# Tuning a helical minibinder against an AB hydrolase-1 protein

The target is an AB hydrolase-1 domain-containing protein from Pseudomonadota, and the sequence used may represent a single domain of it. Its binding site is a mostly helical surface, where a hydrophobic patch is bordered by arginines.

Target sequence: MKPPSKRLWALEVPRGAFGLASLAFAGATLAQGPRGDGRPVLLLPGLFNGDRSNMFLRRYLVSLGYRAEGWGLGRNFGARAIGAEGDRLIDRVRALHDETGERVTLVGVSLGGIMARFVAHQAPDLVREVITISSPFAGSPRATNVWRAFEALTGERIDAPEVIARSALIAQPLPVPTSAIWSRSDGLVNGMICHDGDGRAVEVRSSHLGVQVRPQVLLAVAQVLGGVA

Starting minibinder, 83 residues: SLFELIKKLLQEGSSDPTADFAIAAIEYGIYVSIADLIEASREDDEDEDEEEVEEFEEEQKKVDKIFEKKLDKWFEEVVFPNR

The two are predicted to dock like this:
């Protein structure tokens, strides 16, 4: 699987900026989101991003009536953020599960969705469902324009045996319901490796940068949560 | 400072709720981009002043809270005006 074209890559910043600007005019679209039921939703940011990157999505889900929280682990630098065995992320999910008495819905953007899938495999009794957004879990990291940035920021190599083994595990069918939100026009990650035949796939039109503030994506997340996507 | 500028800009508004939010979103997006670059340059410099890092983080929280209020107001008044 090839990475996105250089043309799509070059359009990432202007498309991301347009997506952000369009949010202000998306009131009618966002109003269609089904009401929430107070259930816990944990938002996992993408590579380099922290909870600030998910502020729009979090506040939207809260406005709908969900208990949406950021992961609280700082910037996502891979294992440095979540622990070598993902233990800090699993502990965060357990804490929310124990506080609410409910299994937690995990919503992850890009690398955050890969991490959500990891948690669902390791601790399925804590997880209600996984929603991934532009998360390249179903193919080679070489089908992205960002795998070198991943290596630089996390200190992990995509060719390392333990990384390959972990990626293979993460790609296995989940033991909990899953929905994959993906875009064929994503300029950093080949959209075809962001979904598979397991669970639901919801196609949107978006750049990779700013995907979590795109109105269509915010609505898609709300629809999945409400059972209508 | 960056923080004083962005706080002033976010507190300035428009009477049109859509315009007010759109302007605030752009200002906040620019602010976040600049703040991220500052943090990235500091992480390459191992001689960090812990007090300066704490003050930077506290100011970021203040800016985030101001924008979050605008975002919540927009959801409440524009997206879900009857809730």
């Amino acid at each position: 699987m090839k990475p996105p074209s250089k043309r799509l890559w070059a359009l990432e910043v202007p498309r991301g900026a347009f997506g952000l600007a369009s949010l202000a005019f998306a009131g009618a679209t966002l109003a269609q989101g089904p009401r929430g039921d107070g259930r816990p939703v944990l938002l996992l940011p993408g590579l380099f991003n922290g909870d600030r990157s998910n502020m729009f999505l979090r506040r939207y889900l809260v406005s709908l009536g969900y208990r949406a929280e950021g992961w609280g682990l700082g910037r996502n630098f891979g294992a440095r953020a979540i622990g070598a065995e993902g233990d800090r992320l699993i502990d965060r999910v357990r804490a929310l599960h124990d506080e609410t008495g409910e299994r937690v819905t995990l919503v992850g953007v890009s690398l955050g969705g890969i991490m959500a899938r990891f948690v669902a495999h390791q601790a399925p009794d804590l997880v209600r469902e996984v929603i991934t957004i532009s998360s390249p879990f179903a193919g080679s990291p070489r089908a992205t324009n960002v795998w070198r940035a991943f290596e630089a920021l996390t200190g992990e190599r995509i060719d390392a045996p333990e990384v390959i083994a972990r990626s293979a595990l993460i790609a296995q069918p989940l033991p909990v319901p899953t929905s994959a939100i993906w875009s064929r026009s994503d300029g950093l990650v080949n959209g075809m490796i962001c979904h598979d035949g397991d669970g639901r796939a919801v196609e949107v039109r978006s750049s990779h940068l700013g995907v979590q503030v795109r109105p269509q994506v915010l609505l898609a997340v709300a629809q999945v949560l409400g059972g209508v996507a | 400072s960056l923080f004083e500028l962005i706080k002033k800009l976010l507190q300035e508004g428009s009477s049109d709720p859509t315009a007010d939010f759109a302007i605030a979103a752009i200002e906040y997006g620019i602010y976040v981009s600049i703040a991220d670059l500052i943090e990235a340059s500091r992480e390459d410099d191992e001689d960090e002043d812990e007090e300066e890092v704490e003050e930077f983080e506290e100011e970021q929280k203040k800016v985030d809270k101001i924008f979050e209020k605008k975002l919540d107001k927009w959801f409440e008044e524009v997206v879900f005006p009857n809730r």

The patch includes target Leu20, Leu23, Ala24, Phe25, Leu30, Met55 and Phe56, while target Arg35, Arg52, Arg58, Arg59 and Arg75 supply positive charge. The binder meets this surface with its second and third helices and its C-terminal loop. All structures and effects on binding described here are computed predictions, not measurements. Each trial mutates the current lead, initially the starting design, and is judged against it; mutated positions always belong to the binder.

## 1. Tyr28 and Glu39

With Tyr28 to Leu and Glu39 to Ser, computed binding goes down. Tyr28 lies against target Arg52 and Met55, whereas leucine keeps Met55 and exchanges Arg52 for Phe56. Serine, short and uncharged, cannot sustain the salt bridge from Glu39 to target Arg75. Either weakened arginine contact could be responsible.

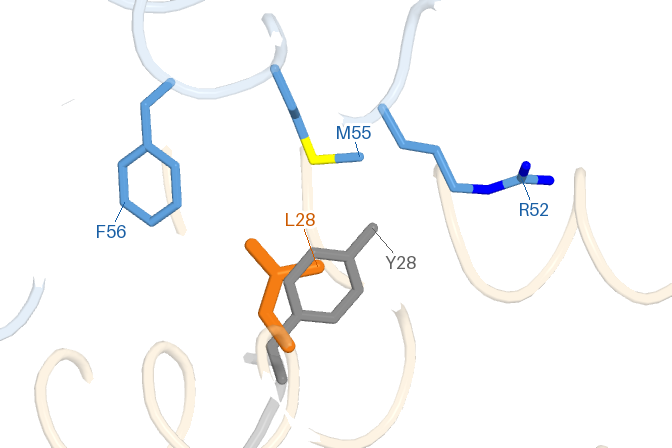
Tyr28 to Leu beside target Arg52, Met55 and Phe56, with the old side chain gray, the new one orange and target residues blue. These views use one predicted model apiece and draw its polar contacts as dashes; only those that persist from model to model count as bonds in the text.

## 2. Asp64 and Leu71

Mutating Asp64 to Val and Leu71 to Trp makes the modelled interface deteriorate. Valine still touches target Arg52 but forfeits the salt bridge to it. Tryptophan leaves target Met55, reaches Tyr60 and hydrogen-bonds to Ser63, while binder Phe67, Phe75 and Phe80 each lose some packing. The lost charge pair and crowding by the large ring are both plausible causes.

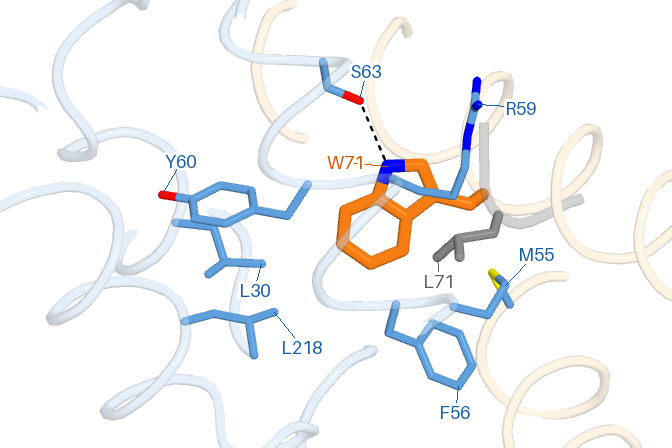
Leu71 to Trp among target residues including Met55, Phe56, Arg59, Tyr60 and Ser63.

## 3. Ala25 and Asp36

With Ala25 to Met and Asp36 to Asn, computed binding goes up. Alanine scarcely reaches target Leu20, but the longer, flexible methionine rests against it. Asparagine gives up the salt bridge from Asp36 to target Arg75, which still has binder Glu39 as a partner. The added hydrophobic contact may outweigh that loss, although the effects are not separated. Both mutations enter the current lead.

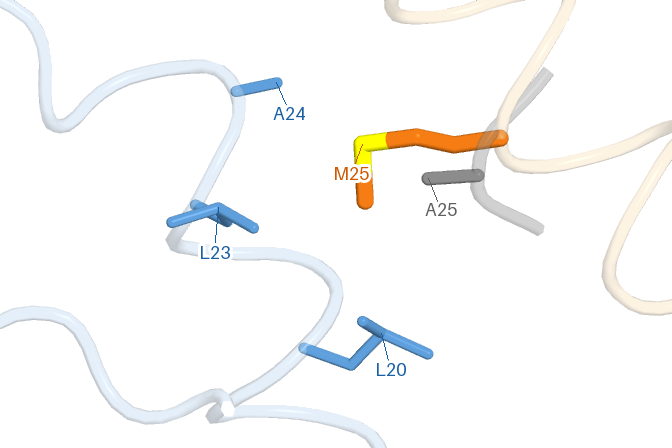
Ala25 to Met with target Leu20, Leu23 and Ala24.

## 4. Thr18 and Val32

After Thr18 to Val and Val32 to Leu, the modelled interface improves. Position 18 only grazes target Ala24 before and after, position 32 stays against target Arg52, and binder Gln60 loses a hydrogen bond to that arginine. Both replacements add nonpolar surface, but the contacts do not explain the gain. Both are carried forward.

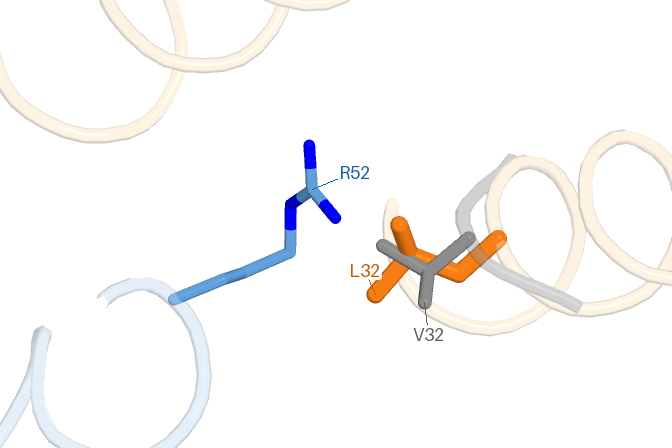
Val32 to Leu next to target Arg52.

## 5. Val18 and Leu71

This trial combines Val18 to Ile with Leu71 to Ile, and computed binding goes up. Where valine hardly meets the target, Ile18 sits against its Ala24 and Phe25. Ile71 retains the leucine's target partners, Met55, Phe56 and Arg59. Binder Met25 shifts from target Leu20 to Leu23 and Ala24, and binder Trp74 gains a hydrogen bond to the Ala24 backbone, although binder Phe67 and Phe80 lose some packing. Fuller coverage around target Ala24 is a reasonable explanation. The current lead takes both isoleucines.

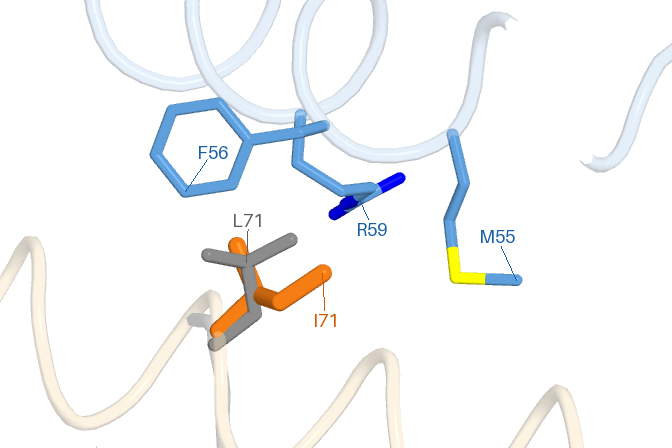
Leu71 to Ile with target Met55, Phe56 and Arg59.

## 6. Phe21 and Leu32

With Phe21 to Ala and Leu32 to Tyr, the modelled interface deteriorates sharply. The Phe21 ring spans target Ala24 and Phe56, while alanine reaches only Ala24. Tyrosine keeps the contact with target Arg52, adds Ser53 and hydrogen-bonds to Asn49. These additions may fail to replace the aromatic packing, or the bulkier tyrosine may itself disturb the fit.

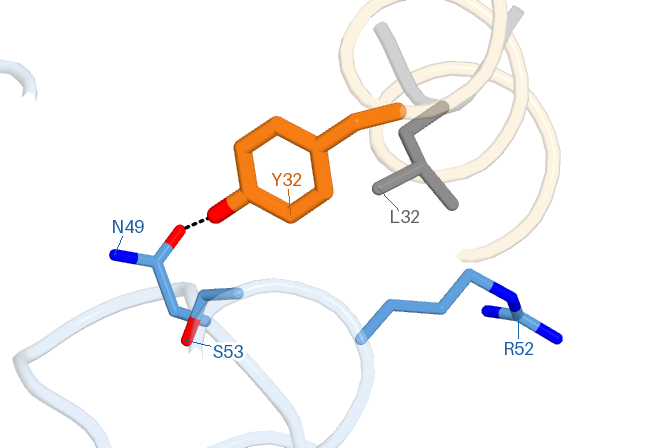
Leu32 to Tyr near target Asn49, Arg52 and Ser53, with the old binder superimposed on the new pose.

## 7. Ala22 and Val79

Introducing Ala22 to Phe and Val79 to Trp sends computed binding far down. Phe22 extends a marginal contact to cover target Ala21, Ala24 and Phe25. Trp79 abandons the valine's place on target Leu30 and Ala31 for Leu23, Gly27 and Phe56, hydrogen-bonding to the Leu23 backbone. Meanwhile, binder Glu39 loses its salt bridge to target Arg75. The large rings may win local contacts at the expense of the binder's overall seating.

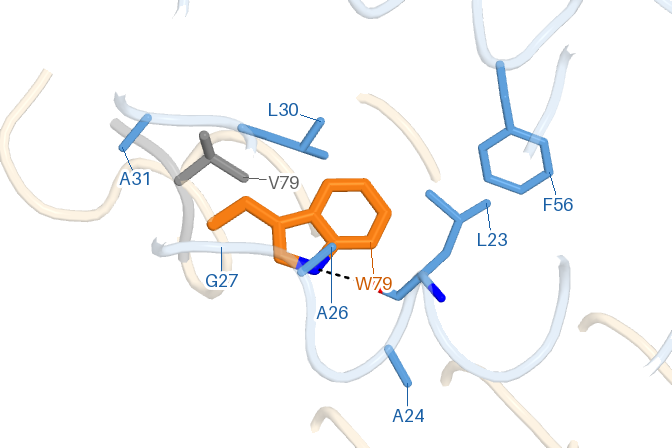
Val79 to Trp amid target residues including Leu23, Gly27, Leu30, Ala31 and Phe56.

## 8. Phe67 and Phe75

Following Phe67 to Leu and Phe75 to Leu, the modelled interface deteriorates markedly. Position 67 keeps its contact with target Met55. Leu75 still meets target Arg59, Tyr60 and Ser63 but no longer Leu30 or Phe56. This suggests that the broad ring matters for bridging the target's helices, though a cost at position 67 cannot be excluded.

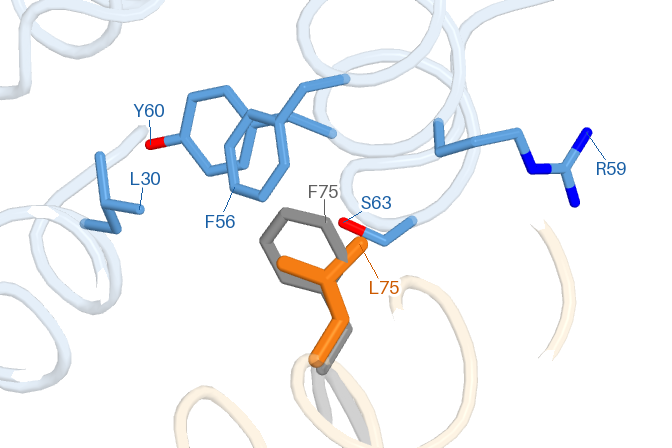
Phe75 to Leu with target Leu30, Phe56, Arg59, Tyr60 and Ser63.

## 9. Ala40 and Phe80

When Ala40 to Asp accompanies Phe80 to His, computed binding goes down steeply. Asp40 brings a previously unengaged position against target Phe48 and forms a salt bridge with Arg75. His80 hydrogen-bonds to target Ser63 but loses the phenylalanine's contacts with Ala31 and Leu64. The more polar ring probably suits those nonpolar neighbours poorly, and the new salt bridge does not rescue the pair.

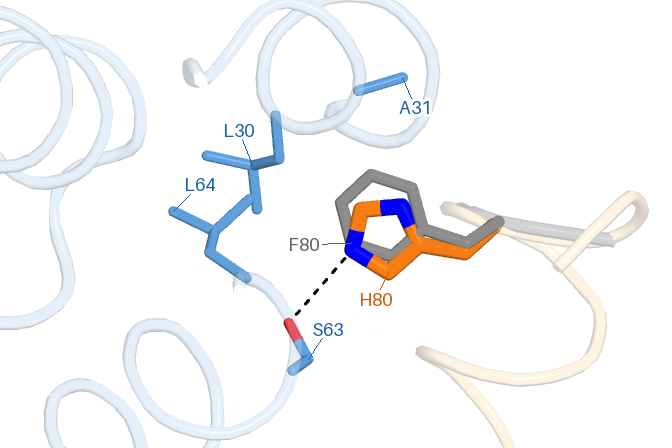
Phe80 to His beside target Leu30, Ala31, Ser63 and Leu64.

## 10. Ile34 and Glu54

With Ile34 to Ala and Glu54 to Ala, the modelled interface deteriorates. Neither position holds a stable target contact before or after, so any effect is presumably indirect, perhaps through the packing of the binder's own helices. Elsewhere, binder Met25 leaves target Ala24 and binder Tyr28 loses a hydrogen bond to target Arg52. These shifts recur with unrelated mutations and offer no specific explanation.

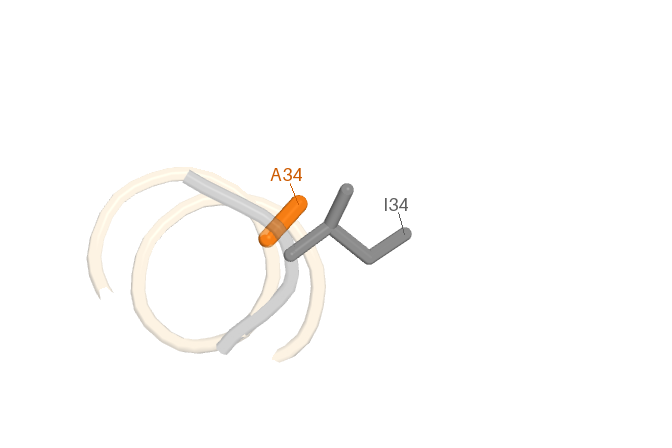
Ile34 to Ala, with the old binder overlaid on the new pose and no target residue near enough to draw.

## 11. Leu2 and Phe80

Pairing Leu2 to Ile with Phe80 to His makes computed binding go down. Position 2, in the first helix, has no steady target contact in either form. Histidine again trades target Ala31 and Leu64 for a hydrogen bond to Ser63. The repetition strengthens the case for phenylalanine here, while the smaller decline than in trial 9 suggests that the accompanying mutation also matters.

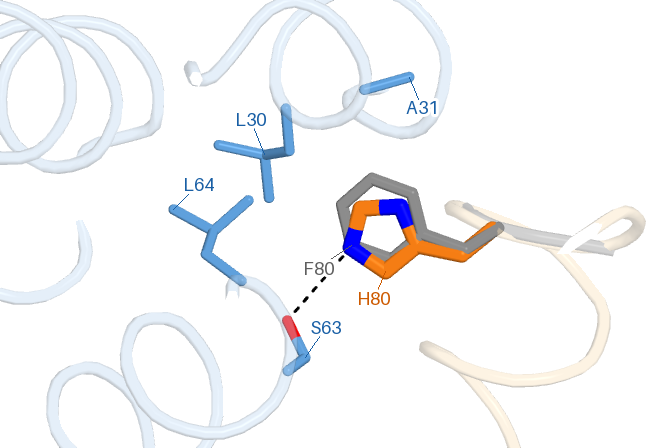
Phe80 to His in this variant, with target Leu30, Ala31, Ser63 and Leu64.

## 12. Asp64 and Glu68

After Asp64 to Lys and Glu68 to Asp, the modelled interface deteriorates severely. In the current lead, Asp64 pairs with target Arg52 and Glu68 with target Arg58, and both touch target Met55. The variant cannot be placed reliably, so its contacts are unknown. Lysine would be expected to repel the arginines, and the shorter aspartate might fall short of its partner.

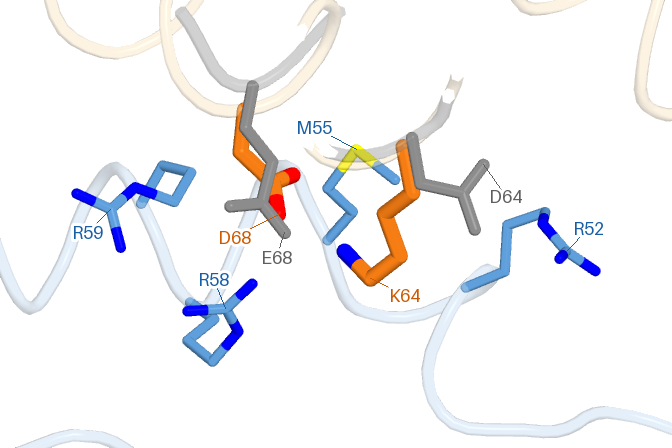
Asp64 to Lys and Glu68 to Asp near target Arg52, Met55, Arg58 and Arg59, with the variant overlaid on the earlier pose.

## 13. Phe67 and Arg83

With Phe67 to Tyr and Arg83 to Pro, computed binding goes down substantially. Tyrosine only brushes target Met55, against which phenylalanine rests, and proline loses the arginine's contact with target Arg35. Removing that close approach of like charges might seem helpful, but any benefit appears outweighed by lost packing or a poorly accommodated tyrosine hydroxyl.

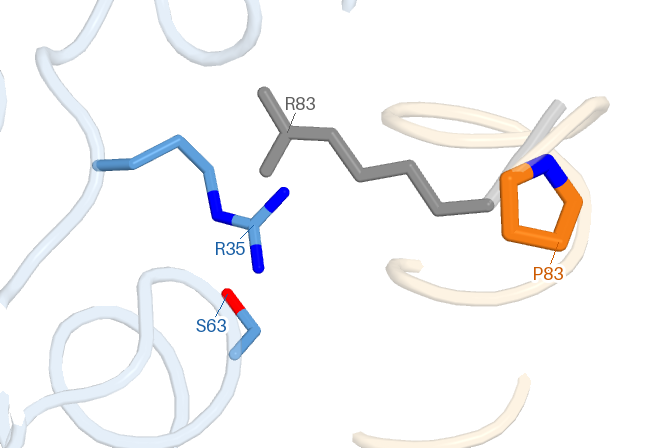
Arg83 to Pro with target Arg35 and Ser63.

## 14. Ala22 and Arg83

The mutations are Ala22 to Ile and Arg83 to Leu, and the modelled interface deteriorates greatly. Ile22 settles against target Ala24, while binder Ile18 loses both that residue and target Phe25, which suggests competition for space between successive helical turns. Leu83 makes only slight contact with target Arg35, so the loss of the long arginine may also contribute.

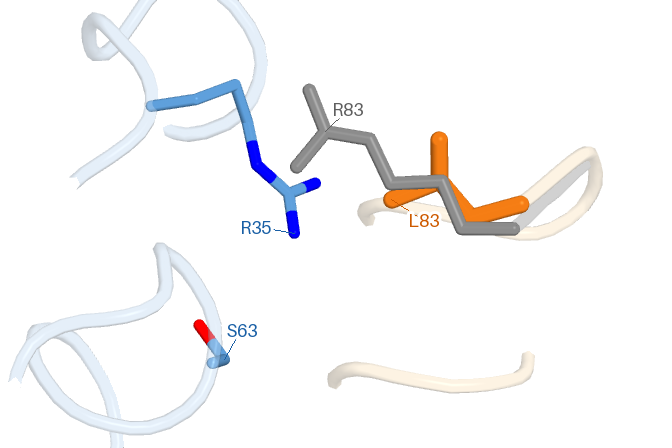
Arg83 to Leu with target Arg35 and Ser63.

## 15. Ile71 and Arg83

Combining Ile71 to Asp with Arg83 to Met drives computed binding far down. Ile71 lies on target Met55, Phe56 and Arg59, and Arg83 on target Arg35, but the variant yields no dependable bound arrangement for comparison. Burying a carboxylate against methionine and phenylalanine is probably costly even with an arginine nearby. The share due to Met83 is unknown.

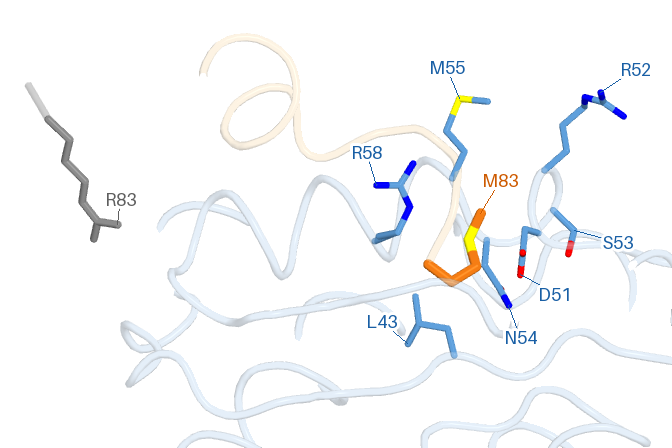
Arg83 to Met, with the variant overlaid on the earlier pose and target residues including Asp51, Arg52, Met55 and Arg58 drawn.

## The resulting design

The best design overall emerges from trial 5. Relative to the start it carries Thr18 to Ile, Ala25 to Met, Val32 to Leu, Asp36 to Asn and Leu71 to Ile. Its computed binding is far better than that of the starting design, and its interface is predicted with confidence.

Final sequence: SLFELIKKLLQEGSSDPIADFAIAMIEYGIYLSIANLIEASREDDEDEDEEEVEEFEEEQKKVDKIFEKKIDKWFEEVVFPNR

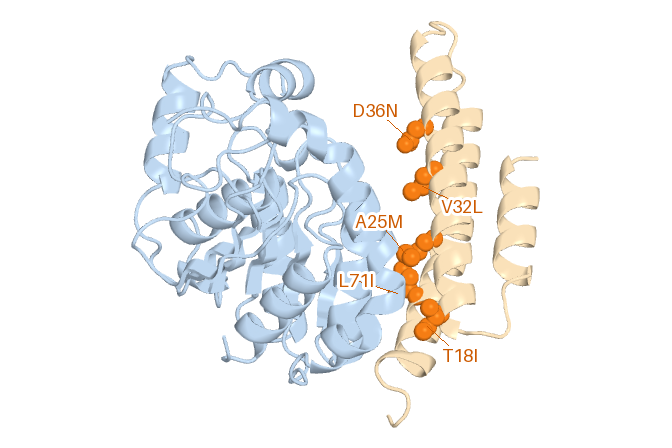
The final complex, with the target pale blue, the binder pale orange and side chains that differ from the start as orange spheres.

## What the target wants from a binder

The predictions favor a well-fitted hydrophobic face bordered by acidic residues, although paired mutations leave each positional preference an inference. On the binder's second helix, they favor Ile18, Phe21 and Met25 around target Ala24, with Tyr28 and Leu32 along target Arg52. On the third helix and loop, they favor a medium aliphatic residue at 71 against target Met55 and Phe56, aromatic residues at 67, 74, 75 and 80, and a compact valine at 79. Binder Glu39, Asp64, Glu68 and Asp72 pair with target Arg75, Arg52, Arg58 and Arg59 respectively, whereas the acid at 36 appears dispensable. Binder Arg83 seems worth keeping despite the nearby positive charge, since every variant replacing it fares much worse.

The predictions argue against enlarging binder positions 22 and 79, shrinking the rings at 21 and 75, placing tryptophan or aspartate at 71 or histidine at 80, and reversing the charge at 64. A new hydrogen bond or salt bridge is no assurance of better computed binding when established hydrophobic packing is lost alongside it.